Client: The target is pyridoxamine 5-phosphate oxidase, with this sequence: MASWQEFERQAPALAEVARRLMEGCRGRVLATLRKDGSPRVSGIETIWRDGELWTGSMPRAVKAFDLRRDPRMAIHVASAEPDVEEPSAWEGDVKLAGRAVEVTDPEVLEPFQLPGSDSHLFRIELAKVVWTRIEGDEMGHGRLA

The starting minibinder is: MSEVLESVEADGFRIEAFEGEKEGKKGNKIKIINEEGIVVYEFPVPAERPFTAEQLEKIIAEYDYMSDPNNFLEFVERLAQ

Here is the predicted structure of the unmutated complex.
């Protein structure tokens, strides 16, 4: 597992693309595990702060309970659909896999200024990052962090 | 117990709107309820009219998406206008 900062040091070009796509696209999807191990998808907001990647949730959101039980997660971000006439202009999509670990330390939480005691904050730990794009006539991939 | 004016289910939540009051004015009271039937979030919204099912769908989608309750409540209040 790598922190965002460690990932960025190892693969700065991939980290730049991944962050740009995640910040520019509202269509971010989080995958978590239900109690019975079946998948759940939900939307997420991402936060970069202090060189780390974070995500939060509204109080008692179902995804927050999923992550408390099992922090394994994946995130998918897709840019706008490719123009069929200019497929190489497509910025691609990014997939991240790893863990979202809940943070409860008040000193860590304070800078985020989350209202209410019931809001949730998670730090993202990365096992894999993949950028999928079209290069010339072929599909290209980013490398694992 | 107030009468439910409108209700929608999506992605593990149920959202219900009730007749409510804020600062002496008519409005809505919104309850967000999880799969176990527990009210996980409840708040009043000033509104001239009851929320429609379409509006409640937007509210629950943003609840699933957002992280900051203040931003969420601001969104709901703009939607009520």
């Amino acid at each position: 597992m790598a922190s965002w900062q460690e990932f960025e040091r190892q693969a700065p070009a991939l980290a730049e693309v991944a962050r740009r796509l995640m910040e520019g696209c509202r269509g971010r999807v989080l995958a978590t595990l239900r109690k019975d191990g079946s998948p759940r998808v939900s939307g997420i907001e991402t936060i970069w702060r202090d060189g780390e990647l974070w995500t939060g949730s509204m109080p008692r959101a179902v995804k927050a309970f999923d992550l408390r039980r099992d922090p394994r997660m994946a995130i998918h971000v897709a840019s706008a659909e490719p123009d069929v006439e200019e497929p190489s202009a497509w910025e691609g999509d990014v997939k991240l896999a790893g863990r979202a670990v809940e943070v409860t330390d008040p000193e860590v939480l304070e800078p985020f200024q989350l209202p209410g005691s019931d809001s949730h904050l998670f730090r993202i730990e990365l096992a894999k990052v993949v950028w999928t794009r079209i290069e010339g006539d072929e599909m290209g991939h980013g490398r694992l962090a | 117990m107030s009468e439910v004016l409108e209700s929608v289910e999506a992605d593990g939540f149920r959202i219900e709107a009730f007749e409510g009051e804020k600062e002496g004015k008519k409005g809505n009271k919104i309850k967000i309820i999880n799969e176990e039937g527990i009210v996980v979030y409840e708040f009043p919204v000033p509104a001239e009219r009851p929320f429609t099912a379409e509006q409640l769908e937007k509210i629950i989608a943003e609840y699933d998406y957002m992280s900051d309750p203040n931003n969420f409540l601001e969104f709901v209040e703009r939607l009520a206008q």

Consultant: Every structure and binding effect discussed here is a computed prediction rather than a measurement.

Client: The first round pairs F13D with N70I. The binder's F13 rests against target V62, and its N70 against target P115. What happens?

Consultant: The pair is predicted to be damaging, so the starting design remains the reference, our best so far. No reliable pose emerges. Trading an aromatic ring for a charge beside valine may cost nonpolar contact, but either edit could be responsible.

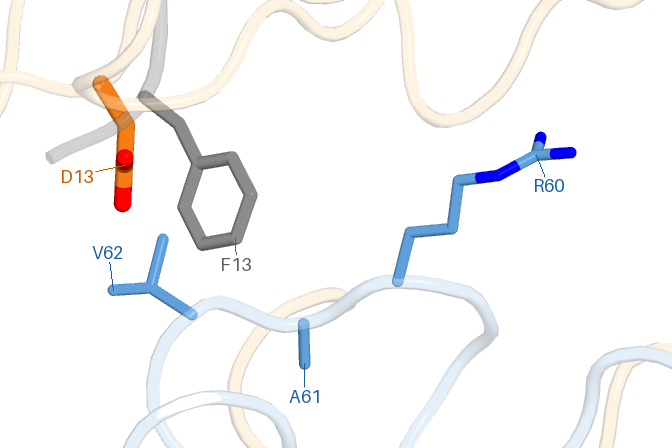
F13D is laid onto the earlier pose, with the old side chain gray, the new one orange and target R60, A61 and V62 blue. Only one of the repeated predictions is pictured each time, with dashes for its possible hydrogen bonds; a bond that most other predictions lack is treated as absent in the text.

Client: What about F72H? F72, in the binder's second helix, leans on target M58.

Consultant: That is predicted to be damaging, and the binder's placement is uncertain. Histidine is smaller and more polar than phenylalanine, and probably a poorer partner for methionine.

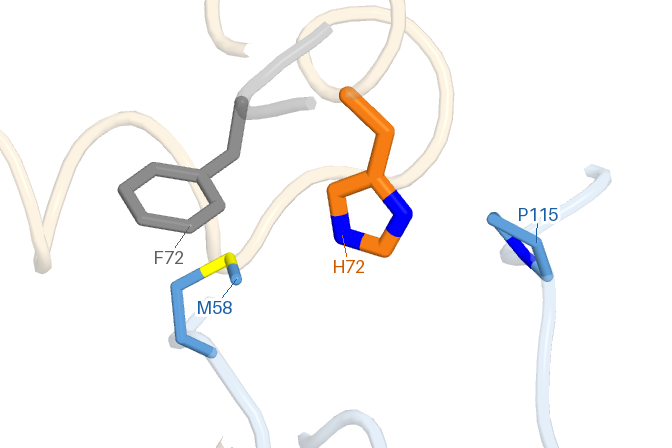
F72H is overlaid on the earlier pose beside target M58 and P115.

Client: M66R and S67D alter the loop between the binder's helices. M66 makes a backbone-to-backbone hydrogen bond with target M58, while S67 hydrogen-bonds to target E45 and the G56 backbone.

Consultant: Together they are predicted to be damaging. There is no dependable pose to inspect. Aspartate might repel target E45, though the arginine's effect cannot be separated out.

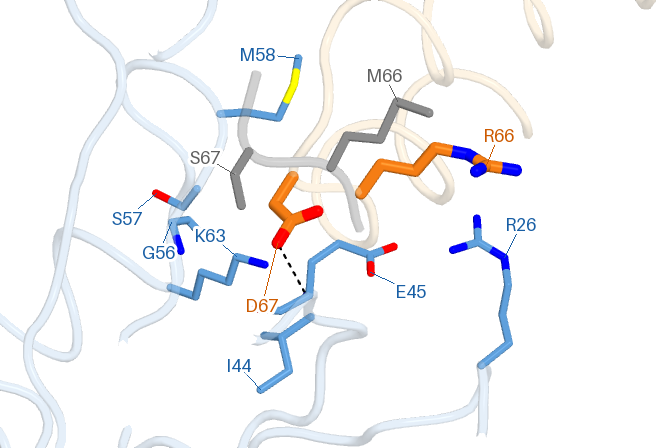
M66R and S67D appear with target E45, G56, S57 and M58.

Client: And Y65W? Y65, in the binder's first helix, lies against target R26, G43, I44 and E45 and hydrogen-bonds to R28.

Consultant: Tryptophan is predicted to be damaging here. Its contacts are unresolved, but it lacks the hydroxyl and may be too broad for the space tyrosine occupies.

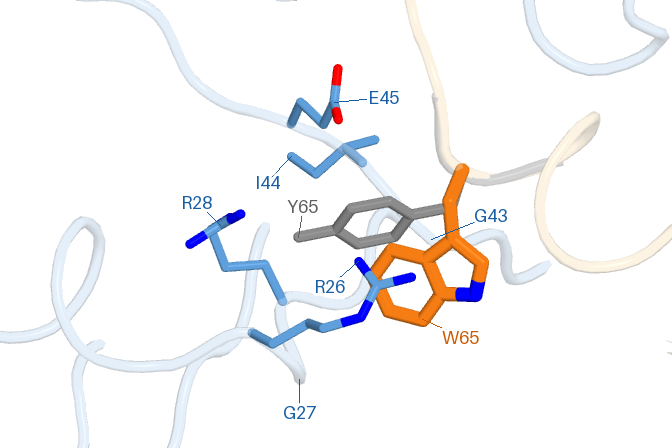
Y65W is shown among target R26, R28, G43, I44 and E45.

Client: F72Y returns to the binder ring that touches target M58. How does it fare?

Consultant: This edit is predicted to be damaging, with no trustworthy pose. As with histidine, the result suggests that polar groups are unwelcome on this ring.

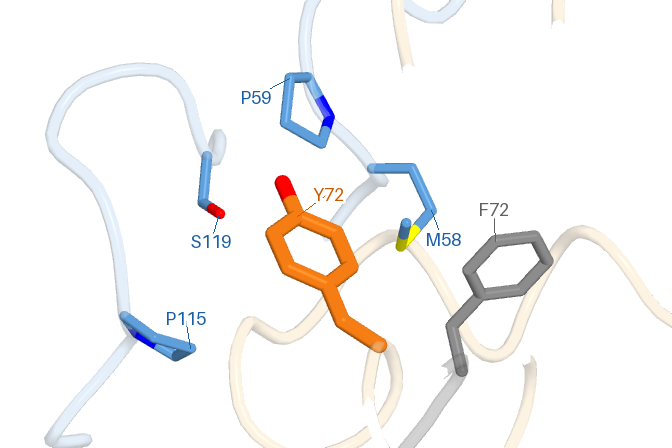
F72Y is placed on the earlier pose near target M58, P59, P115 and S119.

Client: S67T adds a methyl group to the binder serine that bonds to target E45 and G56. What follows?

Consultant: It is predicted to be strongly advantageous, and this variant becomes the reference. T67 keeps those bonds, adds a backbone hydrogen bond to target S119 and reaches target L114, as binder D68 now does. The methyl probably fills nonpolar space while the hydroxyl keeps its partners. That apparently outweighs losing binder D64's bond to target G43 and binder P69's contact with target P59.

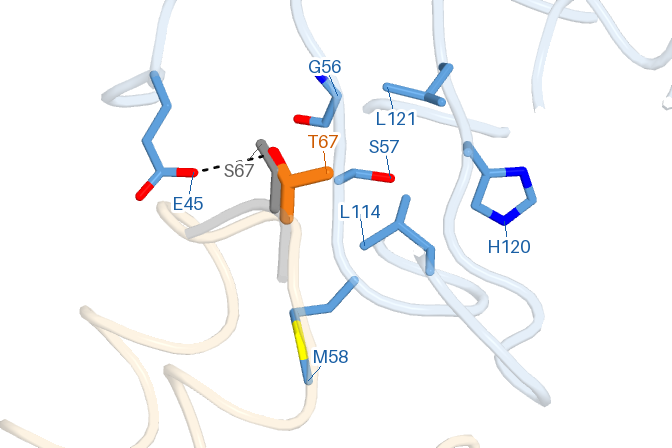
S67T is shown with target E45, G56, S57 and L114.

Client: Next come V40T and F72L. The binder's strand residue V40 touches target R60, and its F72 touches target M58.

Consultant: The combination is predicted to be damaging. Both replacements keep their partners, but binder F13 loses target V62 and binder Y41 loses target P59. The altered side chains may shift neighboring packing, though neither edit is isolated.

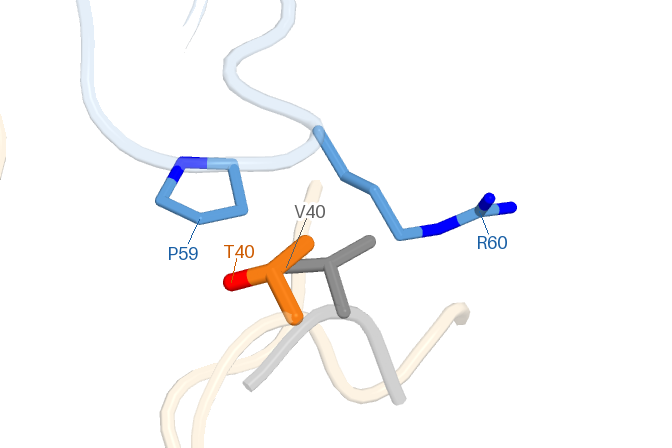
V40T appears beside target P59 and R60.

Client: What of E35Y with Y63I? Binder E35 forms salt bridges with target R34 and R40. Binder Y63 sits against target M58 and hydrogen-bonds to the P59 backbone.

Consultant: They are predicted to be severely damaging, and no clear pose results. Tyrosine cannot form those salt bridges and isoleucine has no hydroxyl, so either loss could matter.

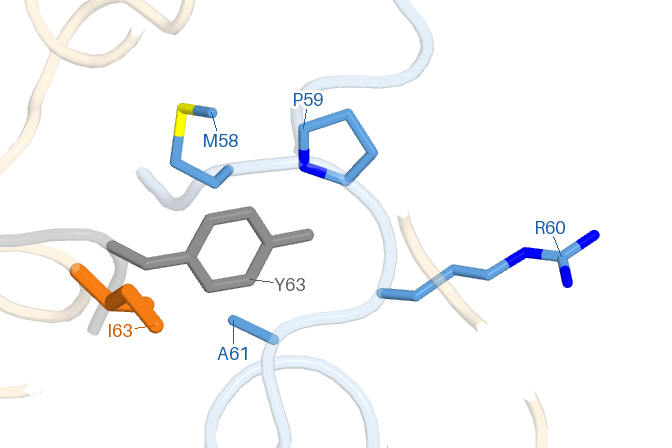
Y63I is superimposed on the earlier pose near target M58, P59, R60 and A61.

Client: P69I changes the start of the binder's second helix, where proline touches target M58 and S117.

Consultant: This edit alone is predicted to be highly damaging. I69 retains only M58, while binder Y41 loses target M58 and binder D68 loses target L114. Proline's rigid ring probably helps shape the adjoining loop.

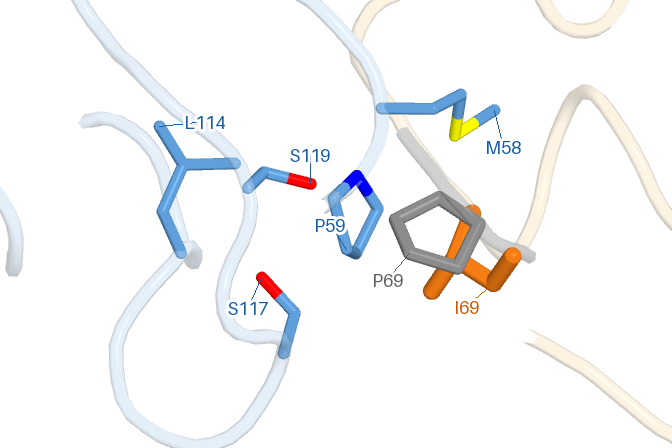
P69I is shown with target M58, P59, L114 and S117.

Client: D68N removes the charge from the binder loop residue beside target L114. Does that matter?

Consultant: It is predicted to be tolerated, with essentially no change, and the reference keeps D68. N68 still touches L114 and adds a hydrogen bond to the target's Q113 backbone. That bond may merely replace one with water.

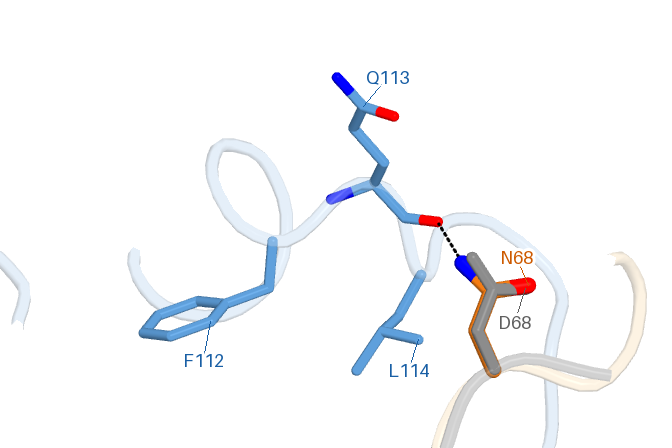
D68N appears next to target F112, Q113 and L114.

Client: How about Y63I with F72I? Both binder rings contact target M58, and Y63 also bonds to the target's P59 backbone.

Consultant: Replacing both is predicted to be very damaging, leaving the pose undetermined. Branched aliphatic side chains may not enclose methionine as flat rings do, but each edit's share is unknown.

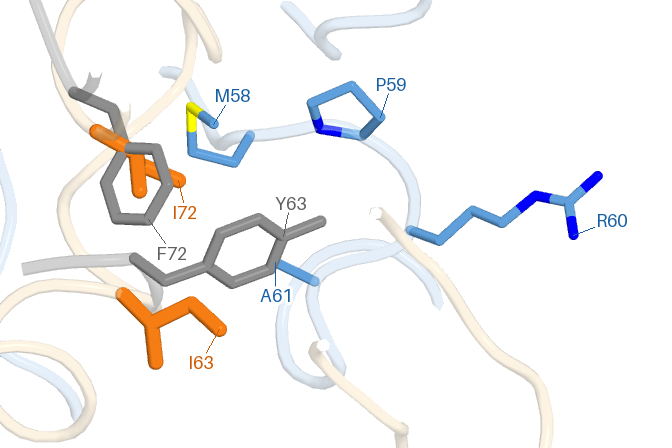
Y63I and F72I are laid onto the earlier pose around target M58 and P59.

Client: This round combines D64E and P69E. Binder D64 hydrogen-bonds through its backbone to target K63, and binder P69 meets target M58 and S117.

Consultant: The round is predicted to be strongly damaging. Yet E64 keeps its bond, and E69 touches target M58 and P59 while hydrogen-bonding to S117 and the D118 backbone. These contacts do not explain the result, although lost proline rigidity would fit both this and P69I.

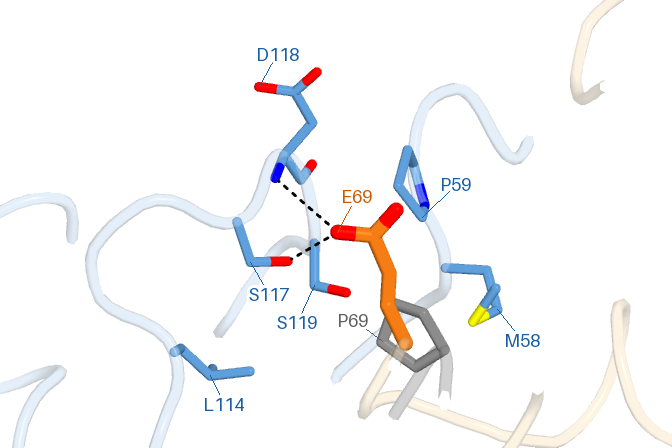
P69E is shown with target M58, P59, S117 and D118.

Client: Now F13Y accompanies D68N. Binder F13 lies against target A61 and V62, and binder D68 against target L114.

Consultant: This pair is predicted to be highly advantageous, and both edits enter the reference. Y13 stays against V62 and hydrogen-bonds to its backbone, while N68 keeps L114. Binder E35 loses its salt bridges, suggesting they are dispensable. Since D68N alone changes little, F13Y is the likelier cause, presumably because it anchors an already packed ring to the target backbone.

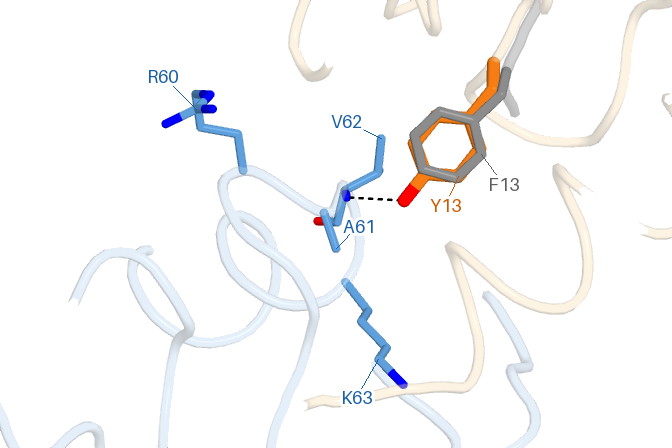
F13Y appears with target R60, A61, V62 and K63.

Client: What about E62M and T67G? Binder E62 forms a salt bridge with target R26. Binder T67 bonds to target E45, G56 and S119 and nestles against S57 and L114.

Consultant: These edits are predicted to be severely damaging. M62 finds no lasting partner, and G67 keeps only a backbone bond to E45. Glycine probably empties the site and loosens the loop, though the missing salt bridge may contribute.

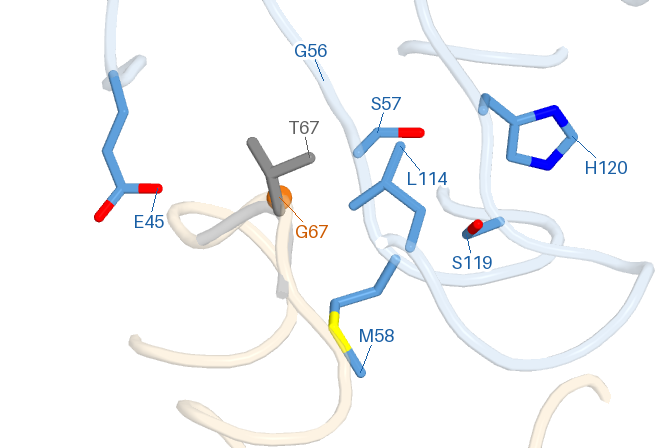
T67G is shown among target E45, G56, S57, L114 and S119.

Client: I38G and V40A shrink side chains on the binder's fourth strand. I38 has no persistent target contact, while V40 touches target R60 and bonds to it through the backbone.

Consultant: The two are predicted to be advantageous, and both join the reference. G38 just grazes R60, and A40 still rests against it. Binder N34 gains a hydrogen bond to the R60 backbone, and binder E36 reaches target F65, though it also nears the like-charged target D66. Less bulk may let this region settle closer, but neither edit earns the credit alone.

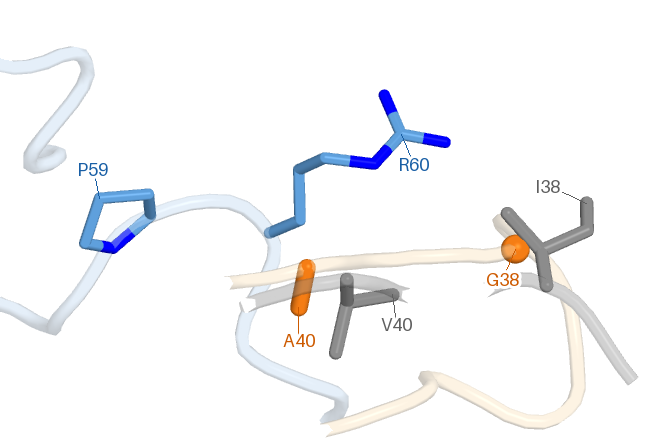
I38G and V40A appear beside target P59 and R60.

Client: And Y63V with N70S? Binder Y63 contacts target M58 and bonds to the P59 backbone, while binder N70 touches target P115.

Consultant: That variant is predicted to be very damaging. V63 keeps M58 without the hydrogen bond, and S70 has no stable contact. Binder A40 and Y41 also lose target R60 and P59, respectively. Every round replacing Y63 suffers, suggesting its ring and hydroxyl matter, though it is never edited alone.

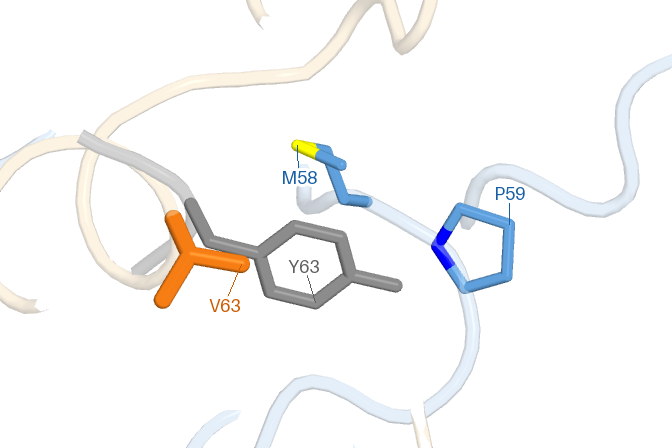
Y63V is shown against target M58 and P59.

Client: A40E and Y41F are neighbors on the binder. A40 touches target R60, and Y41 spans target M58 and P59.

Consultant: They are predicted to be damaging. E40 makes no lasting contact despite the nearby arginine, and F41 keeps only P59. Binder G37 also loses its backbone bond to R60. Either edit may displace the strand, and opposite charges nearby do not guarantee a salt bridge.

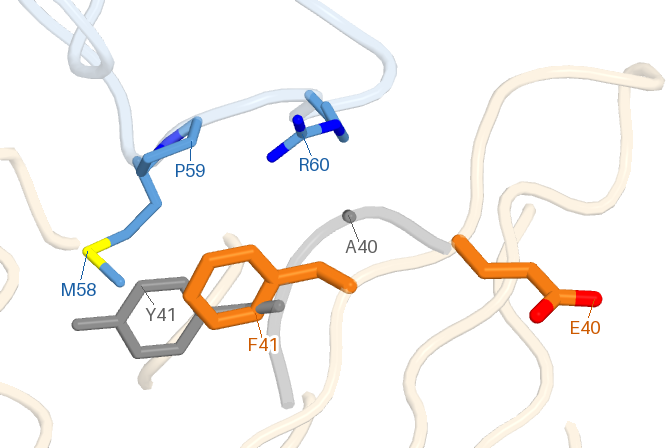
A40E and Y41F appear with target M58, P59 and R60.

Client: What if A40V comes with Y65E? Binder A40 meets target R60, and binder Y65 covers target R26, G43, I44 and E45 while bonding to R28.

Consultant: The result is predicted to be damaging. V40 keeps R60, but E65 holds only G43 and I44, and binder E62 loses its salt bridge to target R26. Glutamate probably cannot match the ring's packing, although restoring valine may also cost something.

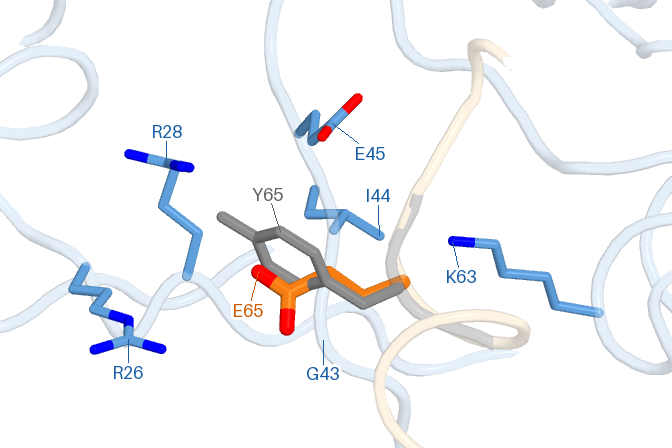
Y65E is shown with target R26, R28, G43, I44 and E45.

Client: How do N34F and D64E fare? Binder N34 bonds to the target's R60 backbone and touches V62, while binder D64 bonds to target S42 and K63.

Consultant: Jointly they are predicted to be strongly damaging. F34 and E64 touch R60 and S42, respectively, without hydrogen-bonding to them, though the K63 bond survives. Binder E36 loses target F65 and a salt bridge to target R69. Short polar side chains may fit these sites better, but the edits are not separated.

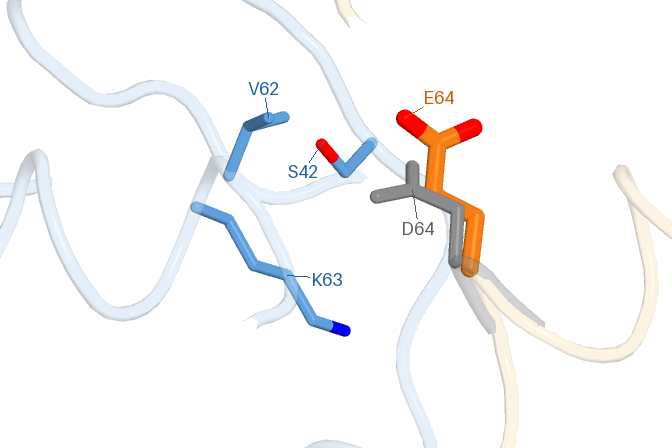
D64E appears near target S42, V62 and K63.

Client: Which design comes out best overall?

Consultant: The reference carrying F13Y, I38G, V40A, S67T and D68N is predicted to be far better than the start, with a confidently modelled interface. Its sequence is: MSEVLESVEADGYRIEAFEGEKEGKKGNKIKIINEEGGVAYEFPVPAERPFTAEQLEKIIAEYDYMTNPNNFLEFVERLAQ

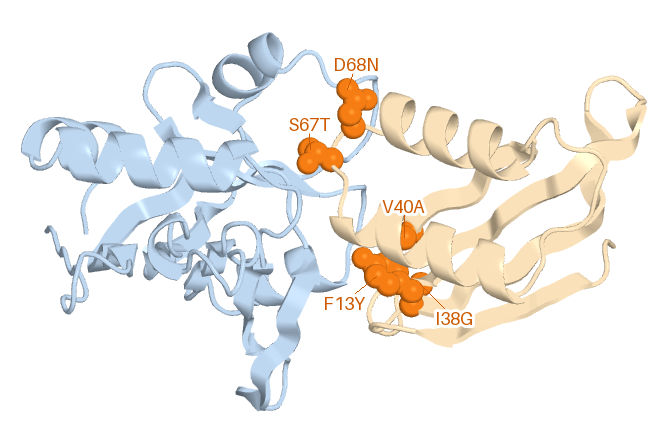
The final complex shows the target in pale blue and the binder in pale orange, with side chains that differ from the start as orange spheres.

Client: So what does this target want from a binder?

Consultant: The predictions most clearly favor side chains that pack and hydrogen-bond at once: binder T67 against target E45, G56 and L114, binder Y13 at target V62, and binder Y65 beside target R26 and R28. Around target M58, they favor the binder's rigid P69 and nonpolar F72. Binder position 68 accepts aspartate or asparagine.

Paired edits give less certain support for the binder's Y41, Y63 and acidic E62, for short polar N34 and D64, and for small residues at 38 and 40 near target R60. The predictions favor avoiding polar rings at 72, tryptophan at 65 and the loss of proline at 69, and, more tentatively, glycine or aspartate at 67 and branched aliphatic residues at 63.